# Substitutions in a minibinder against flagellar FliJ

The target is the flagellar FliJ protein from Exiguobacterium: MKTIYERIIPLAEAEKDRVSKHTAEKKKQYEVEVEKLYHLLVRYEAFLKAQNETGTVELLASQYRERARDVVKQQIERQQLYVTQAKNQYERAQIDLKEALIEEKKFTRLQSNQLEENRRTLALVEQNQMDELALLQFGRRRTT

The starting binder has 65 residues: MSDILERVQIRIIELLERLIEILQEAVSNDSDSEDQKFMSEQLKSGESFFEDDEKQEEEEEEEDD

Modelled complex:
């Protein structure tokens, strides 16, 4: 009564579960990197607005603000690379998950087909047994 | 609704558009002009992230139904 699929399906389910968890982890990592980018842009905006509010500008203060602005801009550029990396990792995980789902469904479908074929075979055997019983003793001899 | 990425990406695009506008209003300054180009590149990059046309149902399913 066992099929060869009974041993394979739990392995395919375990792999699908592992990849699904990995994909969720990668999505969360991508969200974190995107949020970091947003906060850096907010910092840049705040710096730009504060710069516009300054009245008299000293030379040293001006040089310090230019370097600080360059630092934030460099941080944004670097963070964009991290966002791209996290997006790529998430997209790879999504592909792996799709493949694991297809593999799991393939074996589940194969098992379901085998069980249905087994059910049809049993139904035919039962029909033949009922026909044989009807010819020998079933119902006809129990009359009145 | 539950899509944190989409909401943050929209905020990023809106912020980049604001930054580009602010830098555009500044009188031509080499530093502001370079920053405007940089922010415009970031806007194009963010729109690529927002355009993400992935198959949602497979990635957001909880394992099975």
């Amino acid at each position: 009564m066992k099929t060869i699929y009974e041993r394979i399906i739990p392995l395919a389910e375990a792999e699908k579960d592992r990849v699904s968890k990995h994909t969720a982890e990668k999505k969360k990592q991508y969200e974190v990197e995107v949020e970091k980018l947003y906060h850096l842009l907010v910092r840049y905006e705040a710096f730009l607005k504060a710069q516009n509010e300054t009245g008299t500008v000293e030379l040293l203060a001006s040089q310090y603000r230019e370097r600080a602005r360059d630092v934030v801009k460099q941080q944004i550029e670097r963070q964009q690379l991290y966002v791209t990396q996290a997006k790529n990792q998430y997209e790879r995980a999504q592909i792996d998950l799709k493949e694991a789902l297809i593999e799991e469904k393939k074996f589940t479908r194969l098992q379901s087909n085998q069980l249905e074929e087994n059910r049809r075979t049993l139904a035919l055997v039962e029909q033949n047994q009922m026909d044989e019983l009807a010819l020998l003793q079933f119902g006809r001899r129990r009359t009145t | 609704m539950s899509d944190i990425l989409e909401r943050v990406q929209i905020r990023i695009i809106e912020l980049l558009e604001r930054l580009i506008e602010i830098l555009q209003e500044a009188v031509s300054n080499d530093s502001d002009s370079e920053d405007q180009k940089f922010m415009s590149e970031q806007l194009k990059s963010g729109e690529s992230f927002f355009e993400d046309d992935e198959k949602q149902e497979e990635e957001e399913e909880e394992e099975d139904d």

The site is a helical surface of the target. Binder helix 1 follows a largely hydrophobic strip from the target's Tyr30 to Leu48, while helix 2 reaches the target's more polar stretch from Glu66 to Lys87. All structures and changes in binding here are predictions, not measurements.

Every substitution is made in the binder, and each trial is compared with the parent sequence, meaning the best design so far.

## The two helices and the tail

Trial 1. What happens with serine in place of Leu15 and isoleucine in place of Phe38?

Result: Predicted affinity is much lower, and the complex cannot be modelled reliably. In the parent, Leu15 nestles among the target's Tyr38, Leu41, Val42 and Glu45, and Phe38 lies against the target's Lys73, Ile76 and Glu77. Both replacements are smaller and probably leave hydrophobic surface uncovered, though their effects cannot be separated.

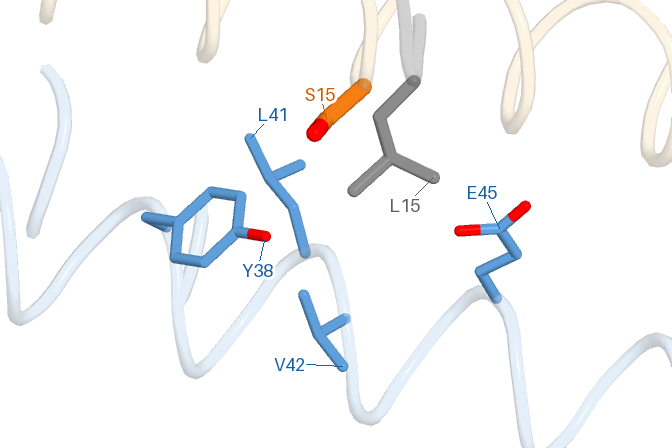
Serine in place of Leu15 near the target's Tyr38, Leu41, Val42 and Glu45, with the old side chain gray, the new one orange and target residues blue. Here and below, any dashes link polar atoms that lie close in one sampled model; the text counts only contacts that most of the models share.

Trial 2. What does phenylalanine in place of Asp64, in the tail, do?

Result: Predicted affinity is essentially unchanged. Neither side chain keeps in touch with the target. Elsewhere, binder Asp3 gains a salt bridge to target Lys27, and binder Ser45 loses its hydrogen bond to target Gln80.

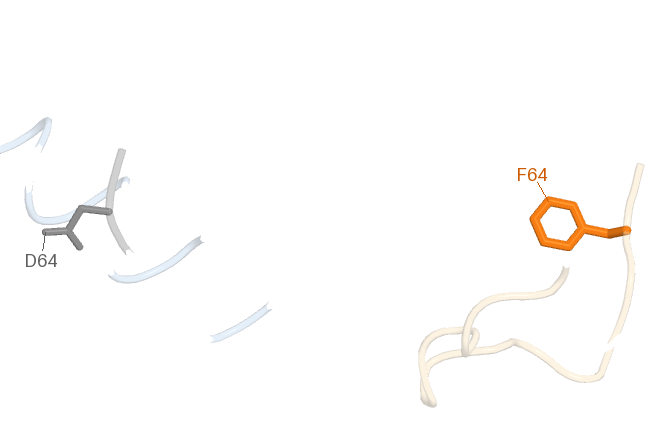
Phenylalanine in place of Asp64, with the old binder overlaid on the new pose and no target residue nearby.

Trial 3. How does helix 2 respond to tryptophan in place of Ser31 and glutamate in place of Gln42?

Result: Predicted affinity is far lower, with no dependable binding arrangement. Ser31 originally hydrogen-bonds to the target's Glu66, and Gln42 rests against the target's Ile76. Bulk at a small polar contact, or charge beside a hydrophobic residue, could be responsible.

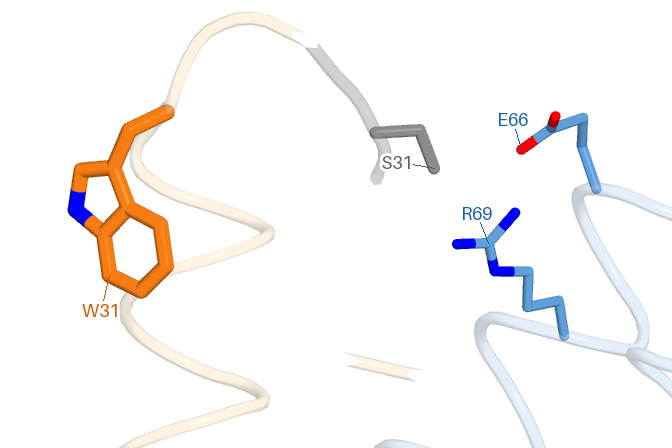
Tryptophan in place of Ser31, overlaid on the earlier pose near the target's Glu66 and Arg69.

Trial 4. What follows from leucine in place of Ile12 and glycine in place of Phe49?

Result: Predicted affinity is again much lower, and the binder's placement is uncertain. The parent's Ile12 meets the target's Leu37, Tyr38 and Leu41, while its Phe49 covers the target's Val83, Thr84 and Lys87. Glycine removes that ring and tends to weaken helices, but the altered branching at position 12 may also matter.

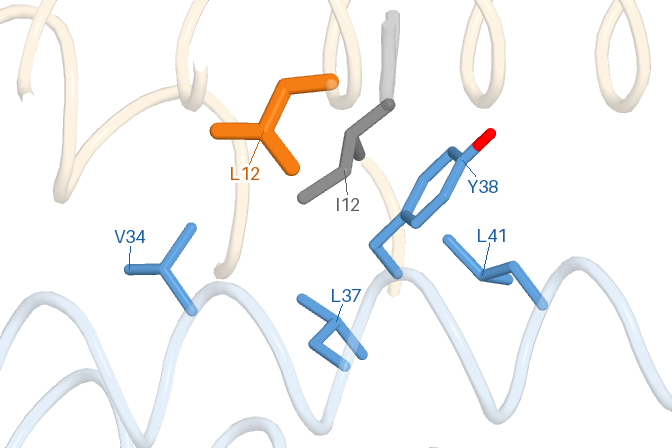
Leucine in place of Ile12, overlaid on the earlier pose beside the target's Val34, Leu37, Tyr38 and Leu41.

## Helix 1 along the hydrophobic strip

Trial 5. What is the effect of leucine in place of Gln9?

Result: Predicted affinity is higher. Glutamine only grazes the target's Tyr30 and Val34, whereas leucine settles against Val34, plausibly a better match for that nonpolar side chain. Binder Asp3 also forms a salt bridge with target Lys27, though it nears the like-charged target Glu31. Leu9 joins the parent sequence.

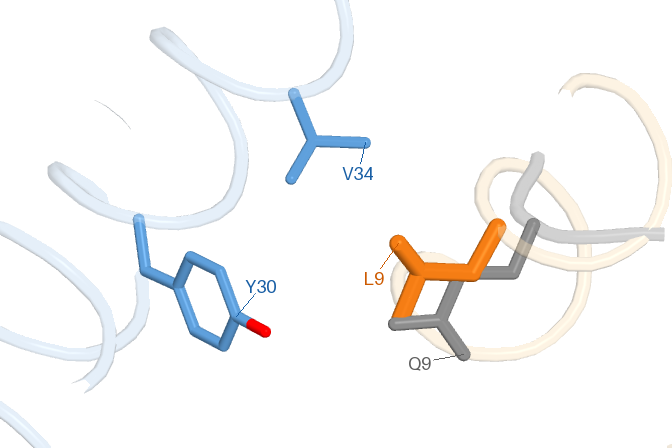
Leucine in place of Gln9 beside the target's Tyr30 and Val34.

Trial 6. How does histidine in place of Leu5 fare?

Result: Predicted affinity is lower, and no trustworthy pose emerges. Leu5 sits among the target's Tyr30, Glu31 and Val34, where a rigid, more polar ring may fit less well.

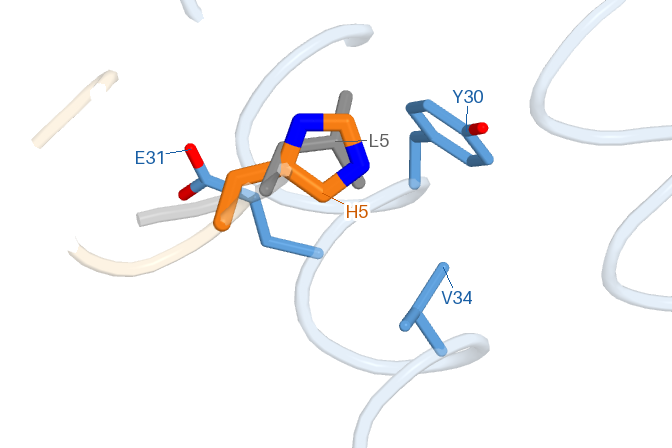
Histidine in place of Leu5 near the target's Tyr30, Glu31 and Val34.

Trial 7. What about valine in place of Ile12 together with isoleucine in place of Leu19?

Result: The pair gives higher predicted affinity. Ile12 touches the target's Val34, Leu37, Tyr38 and Leu41; the shorter valine keeps only Tyr38. Ile19 retains leucine's contacts with the target's Tyr44 and Glu45 and adds Leu41. Other contacts shift too, with binder Ile22 reaching target Lys49 and binder Leu5 trading target Val34 for Lys27. The helix may seat better overall, but neither substitution can be credited alone. Both are carried forward.

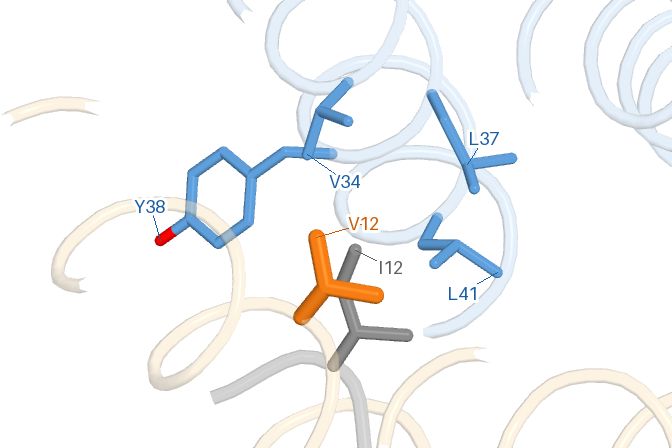
Valine in place of Ile12 near the target's Val34, Leu37, Tyr38 and Leu41.

Trial 8. Does lysine in place of Arg11 make a difference?

Result: Predicted affinity stays about level. Both long, positive side chains lean on the target's Tyr38. Binder Ser45 gains a hydrogen bond to target Gln80 without evident benefit, and Arg11 stays.

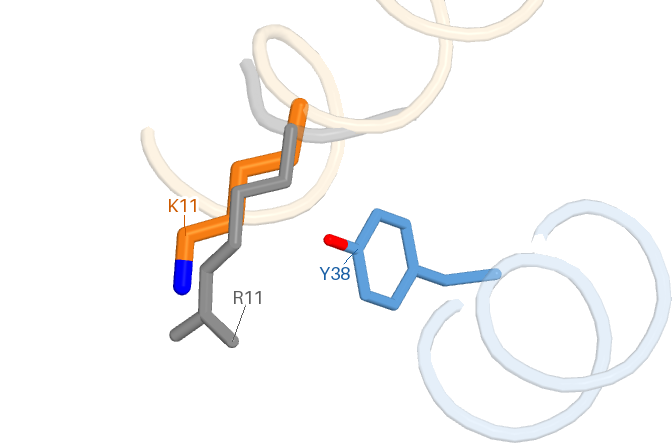
Lysine in place of Arg11 beside the target's Tyr38.

## Around the target's aromatic and aliphatic side chains

Trial 9. What comes of methionine in place of Leu23 and tryptophan in place of Phe38?

Result: There is little change in predicted affinity. Met23 keeps leucine's contact with target Leu48 and adds target Tyr44. Trp38 keeps the target's Ile76 and Glu77, hydrogen-bonds to the latter, and reaches Tyr44 and Lys73. However, binder Asp32 loses its salt bridge to target Arg69, and binder Asp35 its hydrogen bond to target Tyr44. Gains and losses may cancel, and the parent stands.

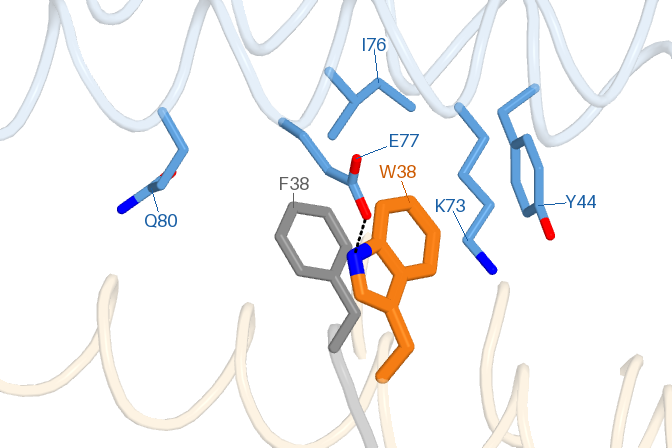
Tryptophan in place of Phe38 among the target's Tyr44, Lys73, Ile76, Glu77 and Gln80.

Trial 10. How does the design behave with tyrosine in place of Leu5?

Result: Predicted affinity is lower. Tyrosine keeps leucine's contacts with the target's Lys27 and Glu31 but loses Tyr30, and binder Ile4 slips off target Glu31. Together with the histidine result, this suggests that the spot suits an aliphatic side chain better than a polar ring.

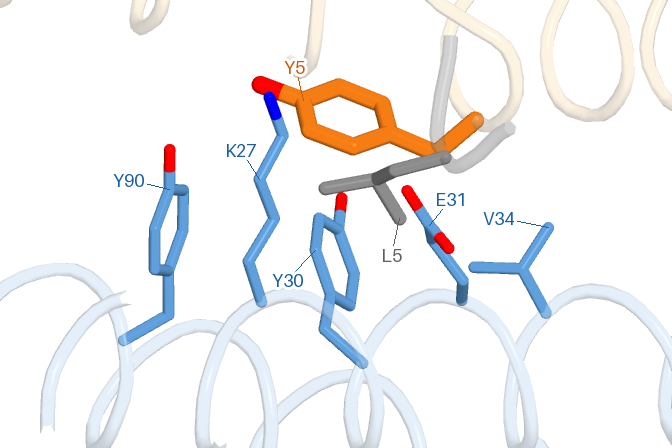
Tyrosine in place of Leu5 near the target's Lys27, Tyr30, Glu31, Val34 and Tyr90.

Trial 11. What happens with phenylalanine in place of Gly46?

Result: Predicted affinity is higher. Glycine makes no lasting contact, whereas the ring spans the target's Leu37 and Val83, probably filling a hydrophobic gap; it may also steady helix 2. The gain comes despite binder Ser48 losing a hydrogen bond to target Lys87 and binder Phe49 leaving target Tyr30. Phe46 enters the parent sequence.

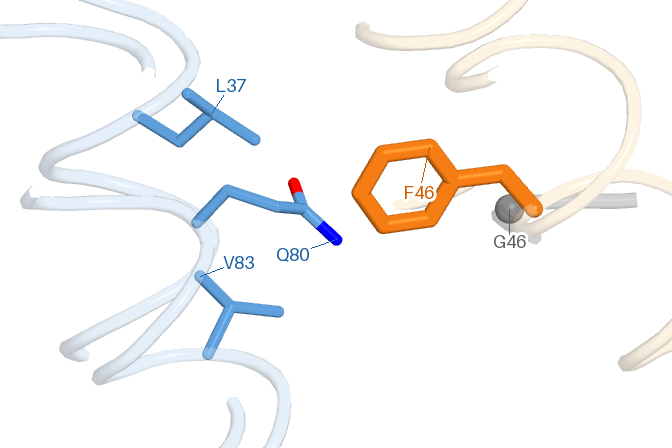
Phenylalanine in place of Gly46 near the target's Leu37, Gln80 and Val83.

Trial 12. With Phe46 present, what does lysine in place of Arg11 do?

Result: Predicted affinity again holds steady. Either residue lies along the target's Tyr38, so arginine is retained.

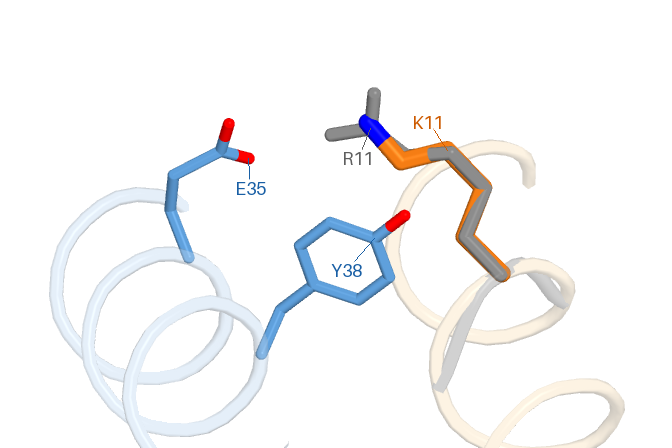
Lysine in place of Arg11 near the target's Glu35 and Tyr38.

## The charged borders and the tail

Trial 13. What does glutamate in place of Gln42 do on its own?

Result: Predicted affinity is lower. Glutamine only brushes the target's Leu37, Ile76 and Gln80. With glutamate the binder shifts, and the new charge pairs with target Lys73 but approaches the negative target Asp70. Binder Asp32 parts from target Arg69, and binder Asp35 from target Tyr44. The new salt bridge apparently fails to offset the repulsion and lost contacts. This substitution may also contribute to the drop in trial 3.

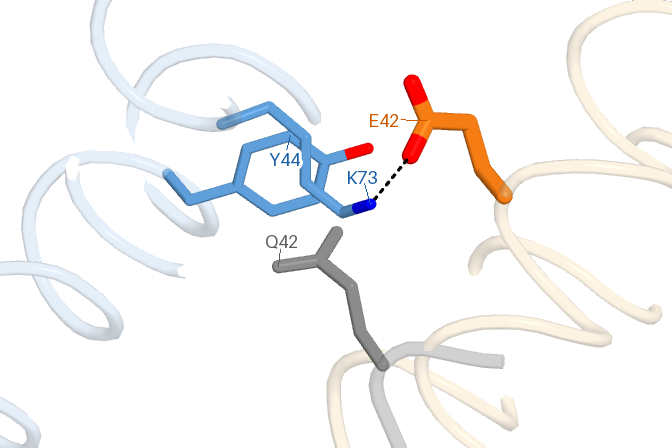
Glutamate in place of Gln42 near the target's Tyr44 and Lys73, with the old binder overlaid on the new pose.

Trial 14. What about arginine in place of Ile4 and phenylalanine in place of Ser45?

Result: Predicted affinity is about the same. Position 4 exchanges contact with target Glu31 for a salt bridge to target Glu35. Where serine skims target Gln80, phenylalanine lies across the target's Lys73, Ile76 and Glu77. The binder shifts, again separating its Asp32 and Asp35 from the target's Arg69 and Tyr44, which may offset the gains. Neither substitution is kept.

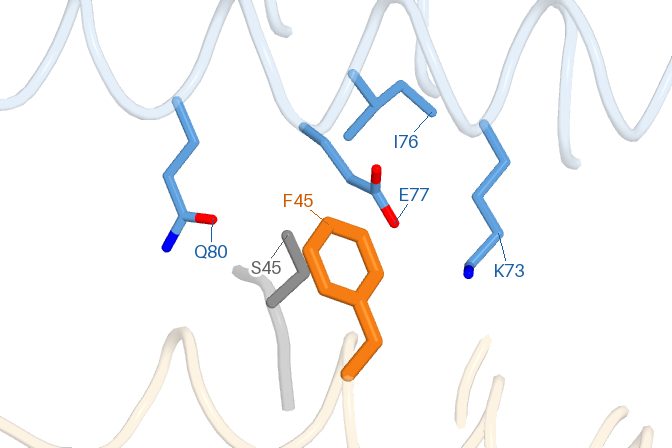
Phenylalanine in place of Ser45 near the target's Lys73, Ile76, Glu77 and Gln80, with the old binder overlaid on the new pose.

Trial 15. And arginine in place of Ile4 alone?

Result: Predicted affinity hardly moves. Arginine rests against the target's Glu31 as isoleucine does, this time without a salt bridge. Ile4 stays.

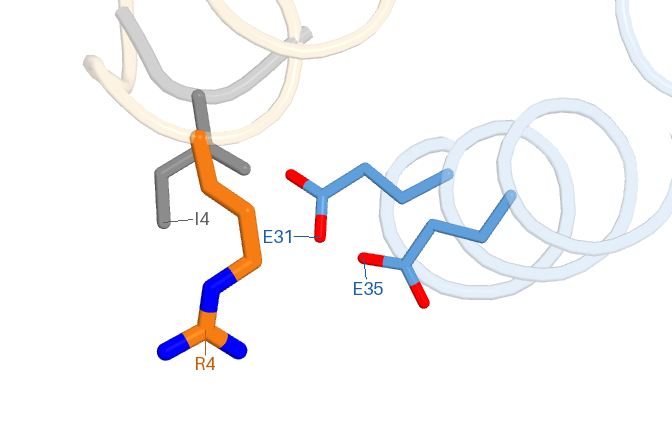
Arginine in place of Ile4 near the target's Glu31 and Glu35.

Trial 16. Does glutamate in place of Asp64 matter?

Result: Predicted affinity is effectively unchanged. Neither acidic residue holds a contact with the target, and the parent is retained.

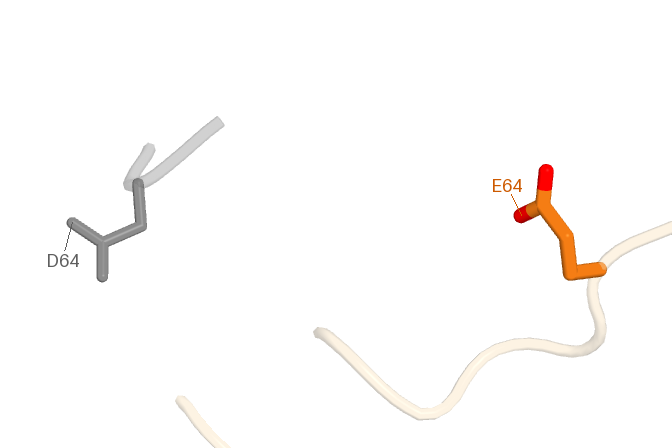
Glutamate in place of Asp64, with the old binder overlaid on the new pose and no target residue nearby.

## The whole interface

The best design comes from trial 11 and carries Leu9, Val12, Ile19 and Phe46. Its interface is modelled with confidence, and its predicted affinity is far higher than the starting binder's.

Its sequence is: MSDILERVLIRVIELLERIIEILQEAVSNDSDSEDQKFMSEQLKSFESFFEDDEKQEEEEEEEDD

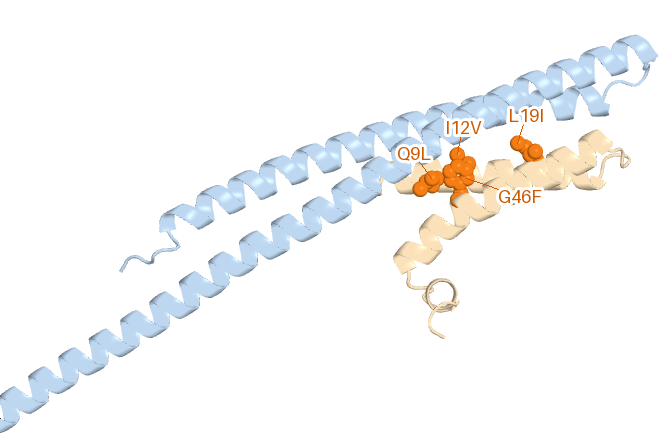
The final complex, with the target pale blue, the binder pale orange and side chains that differ from the start as orange spheres.

The predictions favor hydrophobic side chains matched to the target's nonpolar surface. The clearest cases are binder Leu9 against target Val34, binder Phe46 across target Leu37 and Val83, and binder Leu5 beside target Tyr30. Binder Val12 and Ile19 are favored as a pair, flanking Leu15 along the target's Tyr38 to Glu45.

On helix 2, the favored design keeps an aromatic residue at position 38 against the target's Ile76 and Glu77, and a neutral Gln42. Its Asp32 and Asp35 complement the target's Arg69 and Lys73, although some of their contacts can be traded away at little predicted cost. Binder positions 4, 11 and 64 tolerate the replacements tried.

The predictions argue against histidine or tyrosine at binder position 5 and glutamate at 42. They also disfavor the pairs Ser15 with Ile38, Trp31 with Glu42, and Leu12 with Gly49. An added salt bridge is no assurance of higher predicted affinity, especially when the binder shifts as it forms.